The target is a protein adenylyltransferase, or possibly one domain of it. Its binding site is mostly helical, mixing nonpolar and charged side chains, and the binder is an antibody Fv.

Target sequence: MNAEEIKKKAVPILKRYGVARAGVFGSMARGDAGAGSDVDILVELPKGASLLDLAGLKIELEGGLGNEVDVLTYNSLYPLLKERILSEEVAIL

Starting design: VH: EVQLQQSGAELVRPGALVKLSCKASGFTITKYLIHWVKQRPEQGLELIGWIVAAVGGAIYDPKFQDKASITADTSSNTAYLQLSSLTSEDTAVYYCARFQLLSDTYWGQGTTLTVSS VL: DIKMTQSPSSMSASLGESVTITCKASRDIDKYVSWYQQKPWKSPKTLIYYADFLQDGVPSRFSGSGSGQDYSLTISSLESDDTATYYCLQSHKRPYTFGSGTKLELK

Predicted structure:
């Protein structure tokens, strides 16, 4: 699965959760993902979204993609990790 | 095979409390969202809310916020709908369902609740 | 709340005909609509999700279409087994809301 396939399946789910900005990072973004690799997705949640919304989003993305998915928010990144993740991020939304 | 098996019909008095169950088989409820839906002939289908069983939190339609409590027991793979302060308006068939946007959807067989006057 | 205006409320049609059931949303719902079939004394069955995706195991004579505020379910080549009530559901904004239903009977 590549970033374009992830985008096609994930964008309808992301939009339903009010996400306006998202990207793929990690092995799928670098193009070195193996079989069984997680899909790593970075999202900007809308104002007022809860941790429950984030958990629901993760569950729906896993169902839609047929993969395990890690969902992170931009505010949850440690400063040094943020720079690395943003440098490899492939925008999907 | 994916199934949602709901508890049997209930006949209760006004003012009482009832807890309906929805046992999942063929999947683990922590991997999906479990929804509850109310159906009455004149009101049609109404979403009550759903549970994110993985974290034990539920989201409710505002009109059910003070009526319904949705919970789950992950060890028994079962979701629950509790209805309080029952009135004749609560007489309905209640469904649990596995709804997700791009995943297959499954419905339980329904539980008939009758609140006798 | 987003209101789903479903029409017609009931209809009759002959075997082999095509029928179309419509739902109009009070706001743009960006294809977040699903369609359900319910037979008497049975739970609803999903037919279509995300406006035009066919649920696995549903015959291809069922199809969905629409965008913006206007959506439809088309049933081609009607069979006697299609006698049921059909509902739409919007899942764009909470609270998610159902249409009032369309009762379809075969002559």
């Amino acid at each position: 699965m590549n970033a374009e396939e992830i985008k096609k399946k994930a964008v309808p789910i992301l939009k339903r959760y009010g996400v306006a900005r998202a990207g793929v990072f990690g092995s799928m973004a670098r193009g070195d993902a193996g079989a069984g690799s997680d899909v790593d997705i970075l999202v900007e949640l809308p104002k007022g979204a809860s941790l429950l919304d984030l958990a629901g989003l993760k569950i729906e993305l896993e169902g839609g993609l047929g993969n395990e998915v890690d969902v992170l928010t931009y505010n949850s990144l440690y400063p040094l990790l943020k720079e690395r993740i943003l440098s490899e991020e492939v925008a999907i939304l | 095979e994916v199934q949602l098996q709901q508890s049997g019909a209930e006949l209760v008095r006004p003012g009482a409390l009832v807890k309906l169950s929805c046992k999942a088989s063929g999947f683990t409820i922590t991997k999906y969202l479990i929804h509850w839906v109310k159906q009455r002939p004149e009101q049609g289908l109404e979403l009550i809310g759903w549970i994110v069983a993985a974290v034990g939190g539920a989201i409710y339609d505002p009109k059910f916020q003070d009526k319904a409590s949705i919970t789950a027991d992950t060890s028994s793979n079962t979701a629950y709908l509790q209805l309080s302060s029952l009135t004749s308006e609560d007489t309905a068939v209640y469904y649990c369902a596995r709804f997700q946007l791009l995943s297959d959807t499954y419905w339980g067989q329904g539980t008939t609740l009758t609140v006798s006057s | 709340d987003i209101k789903m205006t479903q029409s017609p409320s009931s209809m009759s049609a002959s075997l082999g005909e095509s029928v179309t059931i419509t739902c109009k949303a009070s706001r743009d719902i960006d294809k977040y609509v699903s369609w359900y079939q319910q037979k008497p004394w049975k739970s609803p069955k999903t037919l279509i999700y995300y406006a035009d995706f066919l649920q696995d195991g549903v015959p291809s004579r069922f199809s969905g279409s629409g965008s913006g505020q206007d959506y439809s379910l088309t049933i081609s080549s009607l069979e006697s087994d299609d006698t049921a009530t059909y509902y739409c559901l919007q899942s764009h904004k909470r609270p998610y809301t159902f249409g009032s239903g369309t009762k379809l009977e075969l002559k």

The site centers on two stretches of the target, Lys9 to Tyr17 and Leu52 to Gly64. Residues are numbered sequentially along each chain, not by an antibody scheme. All structures and effects come from computational prediction, and none is measured.

## Light 55

Problem: What does light Gln55Asn do to the starting design?

Solution: Computed binding goes down. Neither amide at this CDR-L2 position keeps steady contact with the target. Elsewhere, heavy Leu102 loses its packing on target Ile13 and light Ser91 its packing on Arg16, so the cost may be indirect.

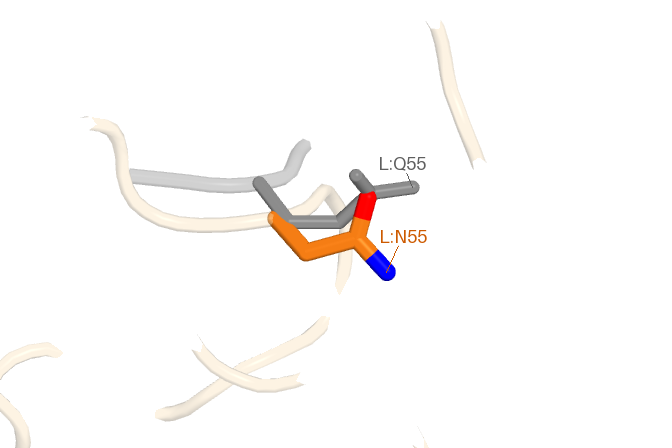
Light Gln55Asn, with the old side chain gray and the new one orange; target residues, blue in these close-ups, are too distant to appear. Each close-up shows one of several predicted models, with close polar atoms joined by dashes; a bond that most other predictions lack is treated as absent in the text.

## Heavy 100, light 53 and 55

Problem: How does heavy Gln100Met + light Phe53Asn + light Gln55Asn fare?

Solution: It ranks higher and becomes the best design so far. In CDR-H3, Gln100 only grazes the target, whereas Met100 packs against target Ile59 and Glu60. Flexible, nonpolar methionine plausibly suits the isoleucine and the glutamate's carbon stem. Neither light position makes steady contact, before or after. Nearby, heavy Leu101 trades target Pro12 and Ile13 for packing on Glu60. Methionine is a tempting explanation, but it is never tested alone.

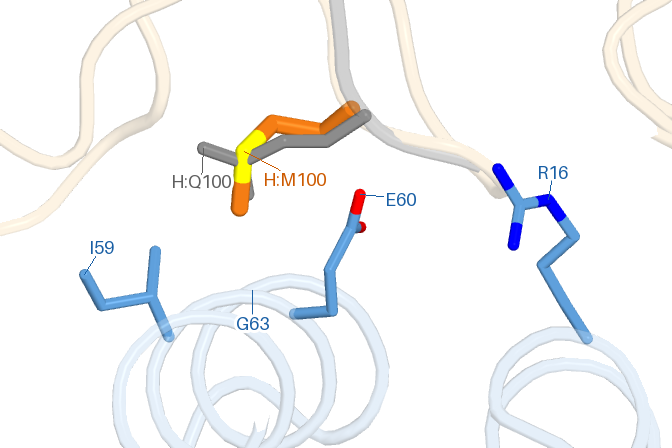
Heavy Gln100Met with target Arg16, Ile59, Glu60 and Gly63.

## Heavy 101, light 32 and 91

Problem: What follows from heavy Leu101Phe + light Tyr32Phe + light Ser91Ile?

Solution: The design is expected to be a much weaker binder and is dropped. Heavy Phe101 keeps the backbone hydrogen bond to target Glu60 and packs on Pro12, Ile13 and Arg16. Light Ile91 adds packing on Arg16. Light Phe32, however, lacks the hydroxyl that bonds to the backbone of Pro12 and Arg16, and light His92 and Tyr96 lose their Arg16 contacts. Extra grease may be a poor trade for those bonds, though the three mutations cannot be separated.

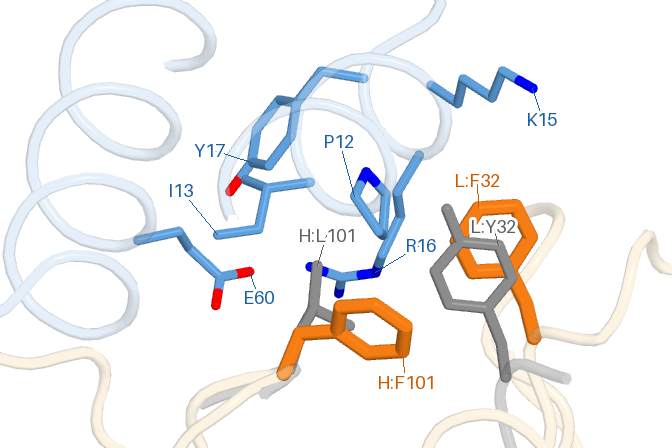
Heavy Leu101Phe + light Tyr32Phe with target Pro12, Ile13, Lys15, Arg16, Tyr17 and Glu60.

## Light 94

Problem: What is the effect of light Arg94Pro?

Solution: The predicted effect is positive, and the mutation is carried forward. In the best design so far, this CDR-L3 arginine lies near target Arg16, pairing two positive charges. Proline removes the charge and packs on Arg16 instead. Relief of repulsion probably outweighs the loss of light His92's backbone hydrogen bond to that residue.

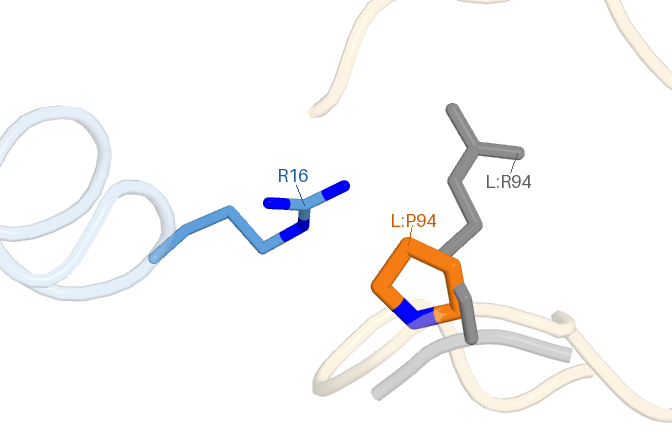
Light Arg94Pro with target Arg16.

## Heavy 58

Problem: Does heavy Ala58Val change anything?

Solution: Computed binding stays about level, so alanine remains. Both side chains at this CDR-H2 position merely brush target Leu52, and valine's extra carbons find nothing more to pack against.

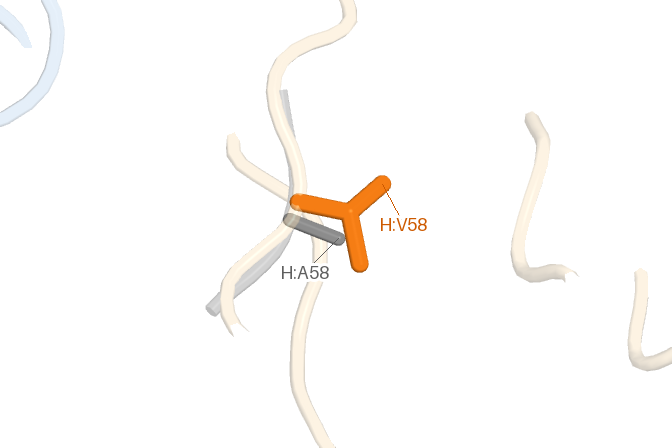
Heavy Ala58Val, with no target residue near enough to draw.

## Heavy 57

Problem: How does the design respond to heavy Gly57Ser?

Solution: The mutation is expected to hurt and is not kept. Glycine in CDR-H2 hardly reaches target Leu52, while serine packs on it. Meanwhile heavy Val55 shifts from target Ala55 to Leu52. A side chain here may displace the loop, so an added contact need not be a gain.

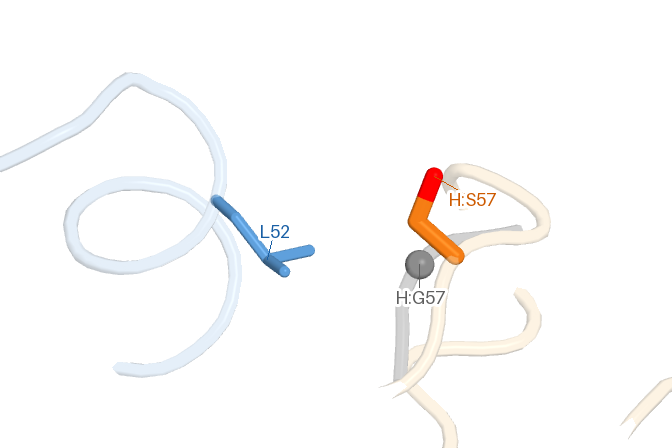
Heavy Gly57Ser with target Leu52.

## Heavy 105

Problem: What comes of heavy Thr105Gln?

Solution: Computed binding goes up, making this the best design so far. Neither residue at this CDR-H3 position has a steady target contact, but its neighbors move. Heavy Leu101 gains target Pro12, Leu102 gains Lys9, and Ser103 packs on Gly63. Packing is lost between heavy Leu101 and Glu60, and from light Pro94 and Tyr96 to Arg16. The loop may sit better overall, although the contacts do not settle why.

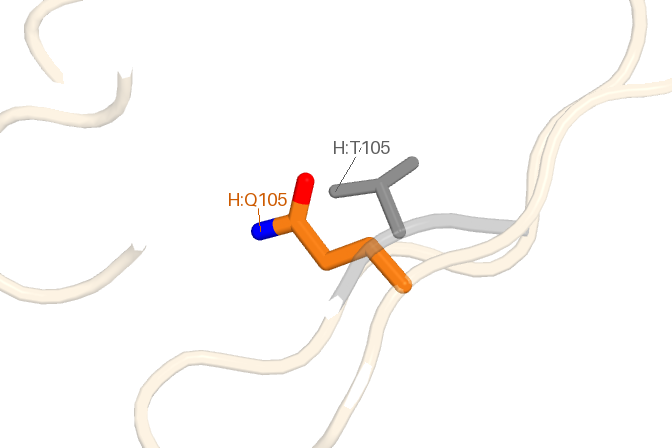
Heavy Thr105Gln, with no target residue close enough to show.

## Heavy 31

Problem: What does heavy Lys31Arg do?

Solution: The predicted effect is neutral, and lysine stays. In CDR-H1, lysine forms salt bridges with target Glu62 and Glu68, while arginine keeps only the one with Glu68. Either positive side chain seems adequate beside this acidic patch.

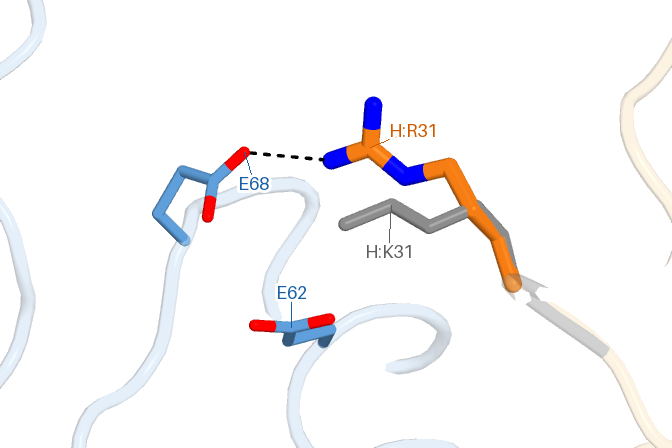
Heavy Lys31Arg with target Glu62 and Glu68.

## Light 32

Problem: How does light Tyr32His compare?

Solution: It ranks about the same, so tyrosine is retained. This CDR-L1 tyrosine packs on target Pro12 and Arg16 and hydrogen bonds to the backbone of both. Histidine keeps the Pro12 bond and packs on Lys15 and Arg16, while heavy Ser103 loses its packing on Gly63. A ring that can donate a hydrogen bond may be enough.

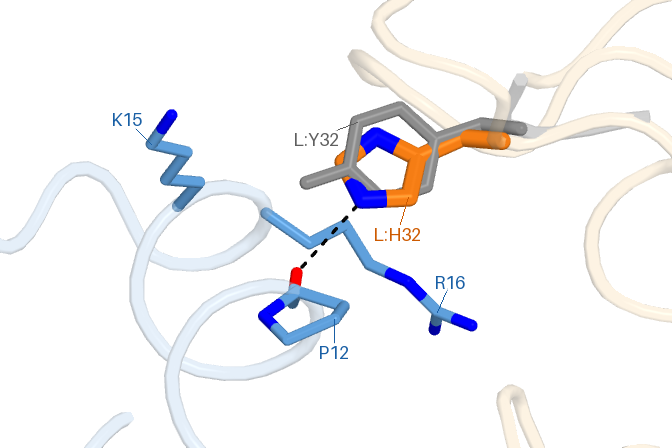
Light Tyr32His with target Pro12, Lys15 and Arg16.

## Heavy 33, 54 and 103

Problem: What happens with heavy Leu33Pro + heavy Ala54Phe + heavy Ser103Gly?

Solution: Computed binding goes down sharply, and the design is discarded. Beforehand, Leu33 in CDR-H1 packs on target Ile59 and Glu60, Ala54 skims Ile59, and Ser103 rests on Gly63. The variant cannot be placed reliably, so its contacts are unknown. Proline could distort the backbone, phenylalanine could crowd the interface, and glycine could loosen CDR-H3.

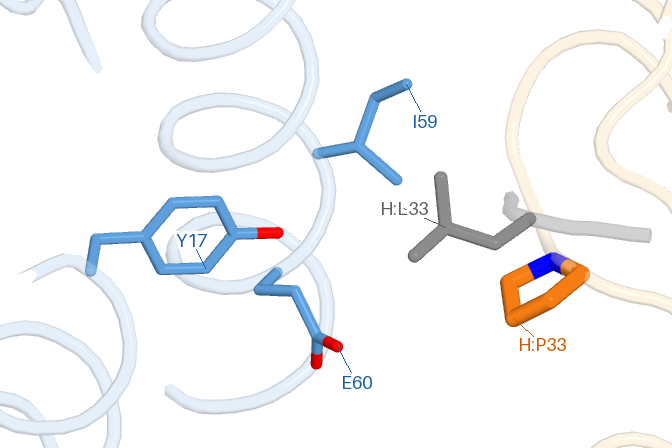
Heavy Leu33Pro with target Tyr17, Ile59 and Glu60.

## Heavy 57 and 102, light 32

Problem: Where does heavy Gly57Gln + heavy Leu102Phe + light Tyr32Phe lead?

Solution: The design ranks lower and is set aside. Heavy Gln57 packs on target Leu52, but heavy Val55 loses Ala55, as it does with serine at 57, and heavy Val52 loses Gly56. Heavy Leu102 spans target Lys9, Pro12 and Ile13, whereas phenylalanine reaches only Ile13. Light Phe32 keeps its packing but forfeits both hydrogen bonds. Any of these could contribute.

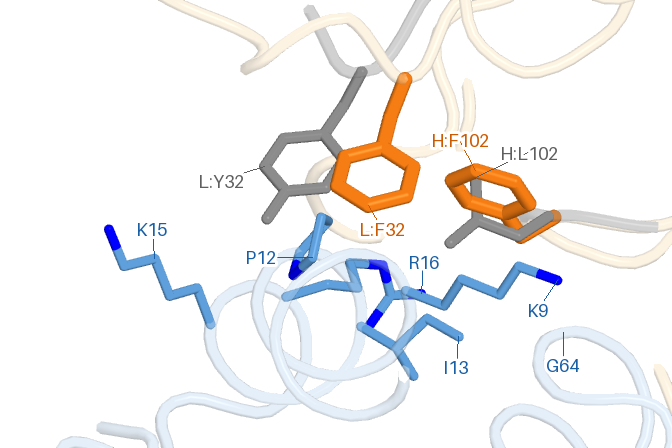
Heavy Leu102Phe + light Tyr32Phe with target Lys9, Pro12, Ile13, Lys15, Arg16 and Gly64.

## Heavy 103

Problem: What difference does heavy Ser103Thr make?

Solution: Predicted binding is essentially unchanged, and serine stays. Serine packs against target Gly63, while the branched threonine makes only glancing contact. That packing appears to matter little.

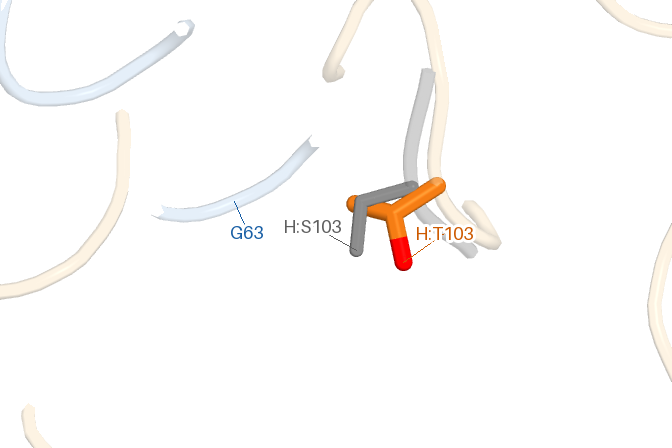
Heavy Ser103Thr with target Gly63.

## Aspartate at heavy 33

Problem: How does heavy Leu33Asp fare?

Solution: It is expected to be a far weaker binder, so leucine stays. No dependable pose emerges. Leucine covers target Ile59 and Glu60, and aspartate would remove that nonpolar surface while bringing a negative charge close to the glutamate.

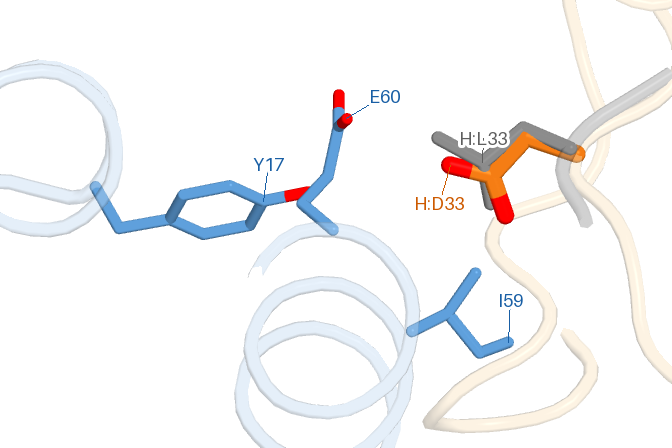
Heavy Leu33Asp laid onto the earlier design's pose, with target Tyr17, Ile59 and Glu60.

## Asparagine at heavy 33

Problem: And what of heavy Leu33Asn?

Solution: The predicted effect is strongly negative, and leucine is kept. Asparagine only brushes target Ile59 and Glu60. Light Tyr32 also loses its packing on Pro12, and light Ser91 a hydrogen bond to Arg16. Since asparagine is neutral, charge alone is unlikely to explain the aspartate result. The shared problem is probably lost hydrophobic packing.

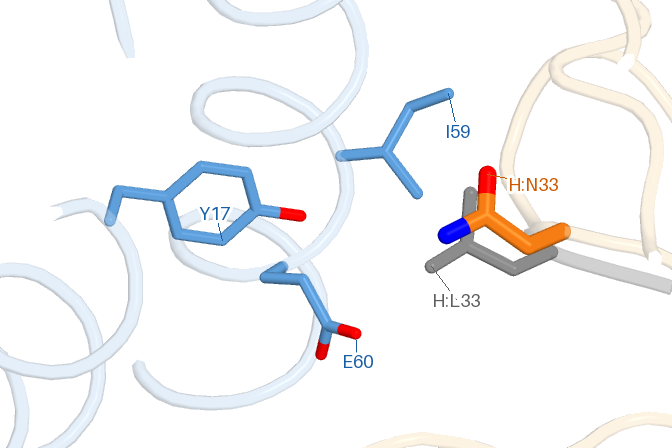
Heavy Leu33Asn with target Tyr17, Ile59 and Glu60.

## Heavy 31, 55 and 101

Problem: What results from heavy Lys31Phe + heavy Val55Phe + heavy Leu101Arg?

Solution: The design ranks far lower and is not adopted. Its placement is too uncertain to yield contacts. Phe31 cannot replace lysine's salt bridges to target Glu62 and Glu68, and Phe55 may be too bulky where valine meets Ala55. Arg101 would put a positive charge where leucine packs on Pro12, Ile13 and the positive Arg16. Their separate effects are unknown.

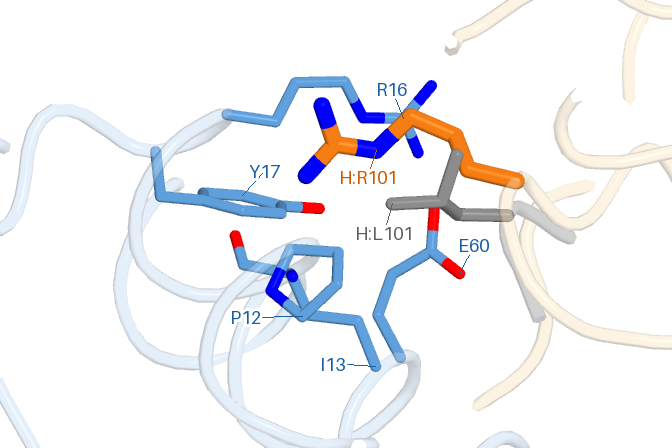
Heavy Leu101Arg laid onto the earlier design's pose, with target Pro12, Ile13, Arg16, Tyr17 and Glu60.

## The overall best design

The best design carries heavy Gln100Met + heavy Thr105Gln + light Phe53Asn + light Gln55Asn + light Arg94Pro. It is expected to be a much stronger binder than the start, and its interface is predicted with confidence.

Final design: VH: EVQLQQSGAELVRPGALVKLSCKASGFTITKYLIHWVKQRPEQGLELIGWIVAAVGGAIYDPKFQDKASITADTSSNTAYLQLSSLTSEDTAVYYCARFMLLSDQYWGQGTTLTVSS VL: DIKMTQSPSSMSASLGESVTITCKASRDIDKYVSWYQQKPWKSPKTLIYYADNLNDGVPSRFSGSGSGQDYSLTISSLESDDTATYYCLQSHKPPYTFGSGTKLELK

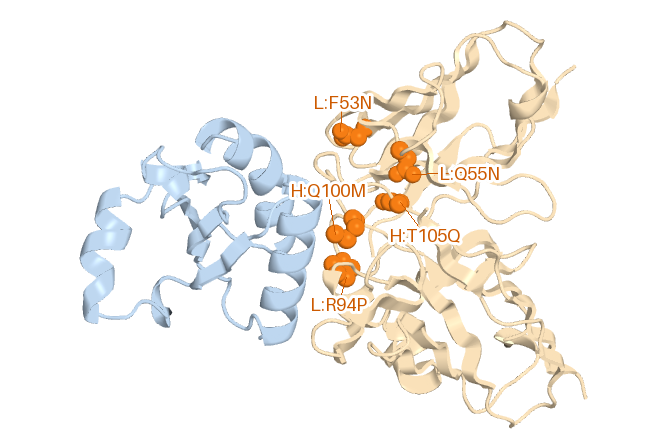
The final complex, with the target pale blue, the binder pale orange and side chains that differ from the start as orange spheres.

## What the target wants

The predictions favor nonpolar side chains against target Ile59 and Glu60. Leucine at heavy 33 has the clearest support, with methionine at heavy 100 alongside it. Heavy Leu101 and Leu102 cover target Pro12 and Ile13, and the backbone of Leu101 bonds to Glu60. Heavy Val52, Val55 and Ile59 cover the patch around target Leu52 and Ala55, with glycine preferred at heavy 57.

Around target Pro12 and Arg16, the favored arrangement has a hydrogen-bonding ring at light 32, packing from light Tyr50, hydrogen bonds from light Ser91 and an uncharged proline at light 94. A positive residue at heavy 31 suits the acidic patch at target Glu62 and Glu68. Glutamine at heavy 105 is favored despite having no steady contact.

The predictions argue against small polar residues at heavy 33, a side chain at heavy 57 and arginine at light 94 near target Arg16. Every design that adds phenylalanine ranks lower too, though always with several mutations at once, so that warning is less certain.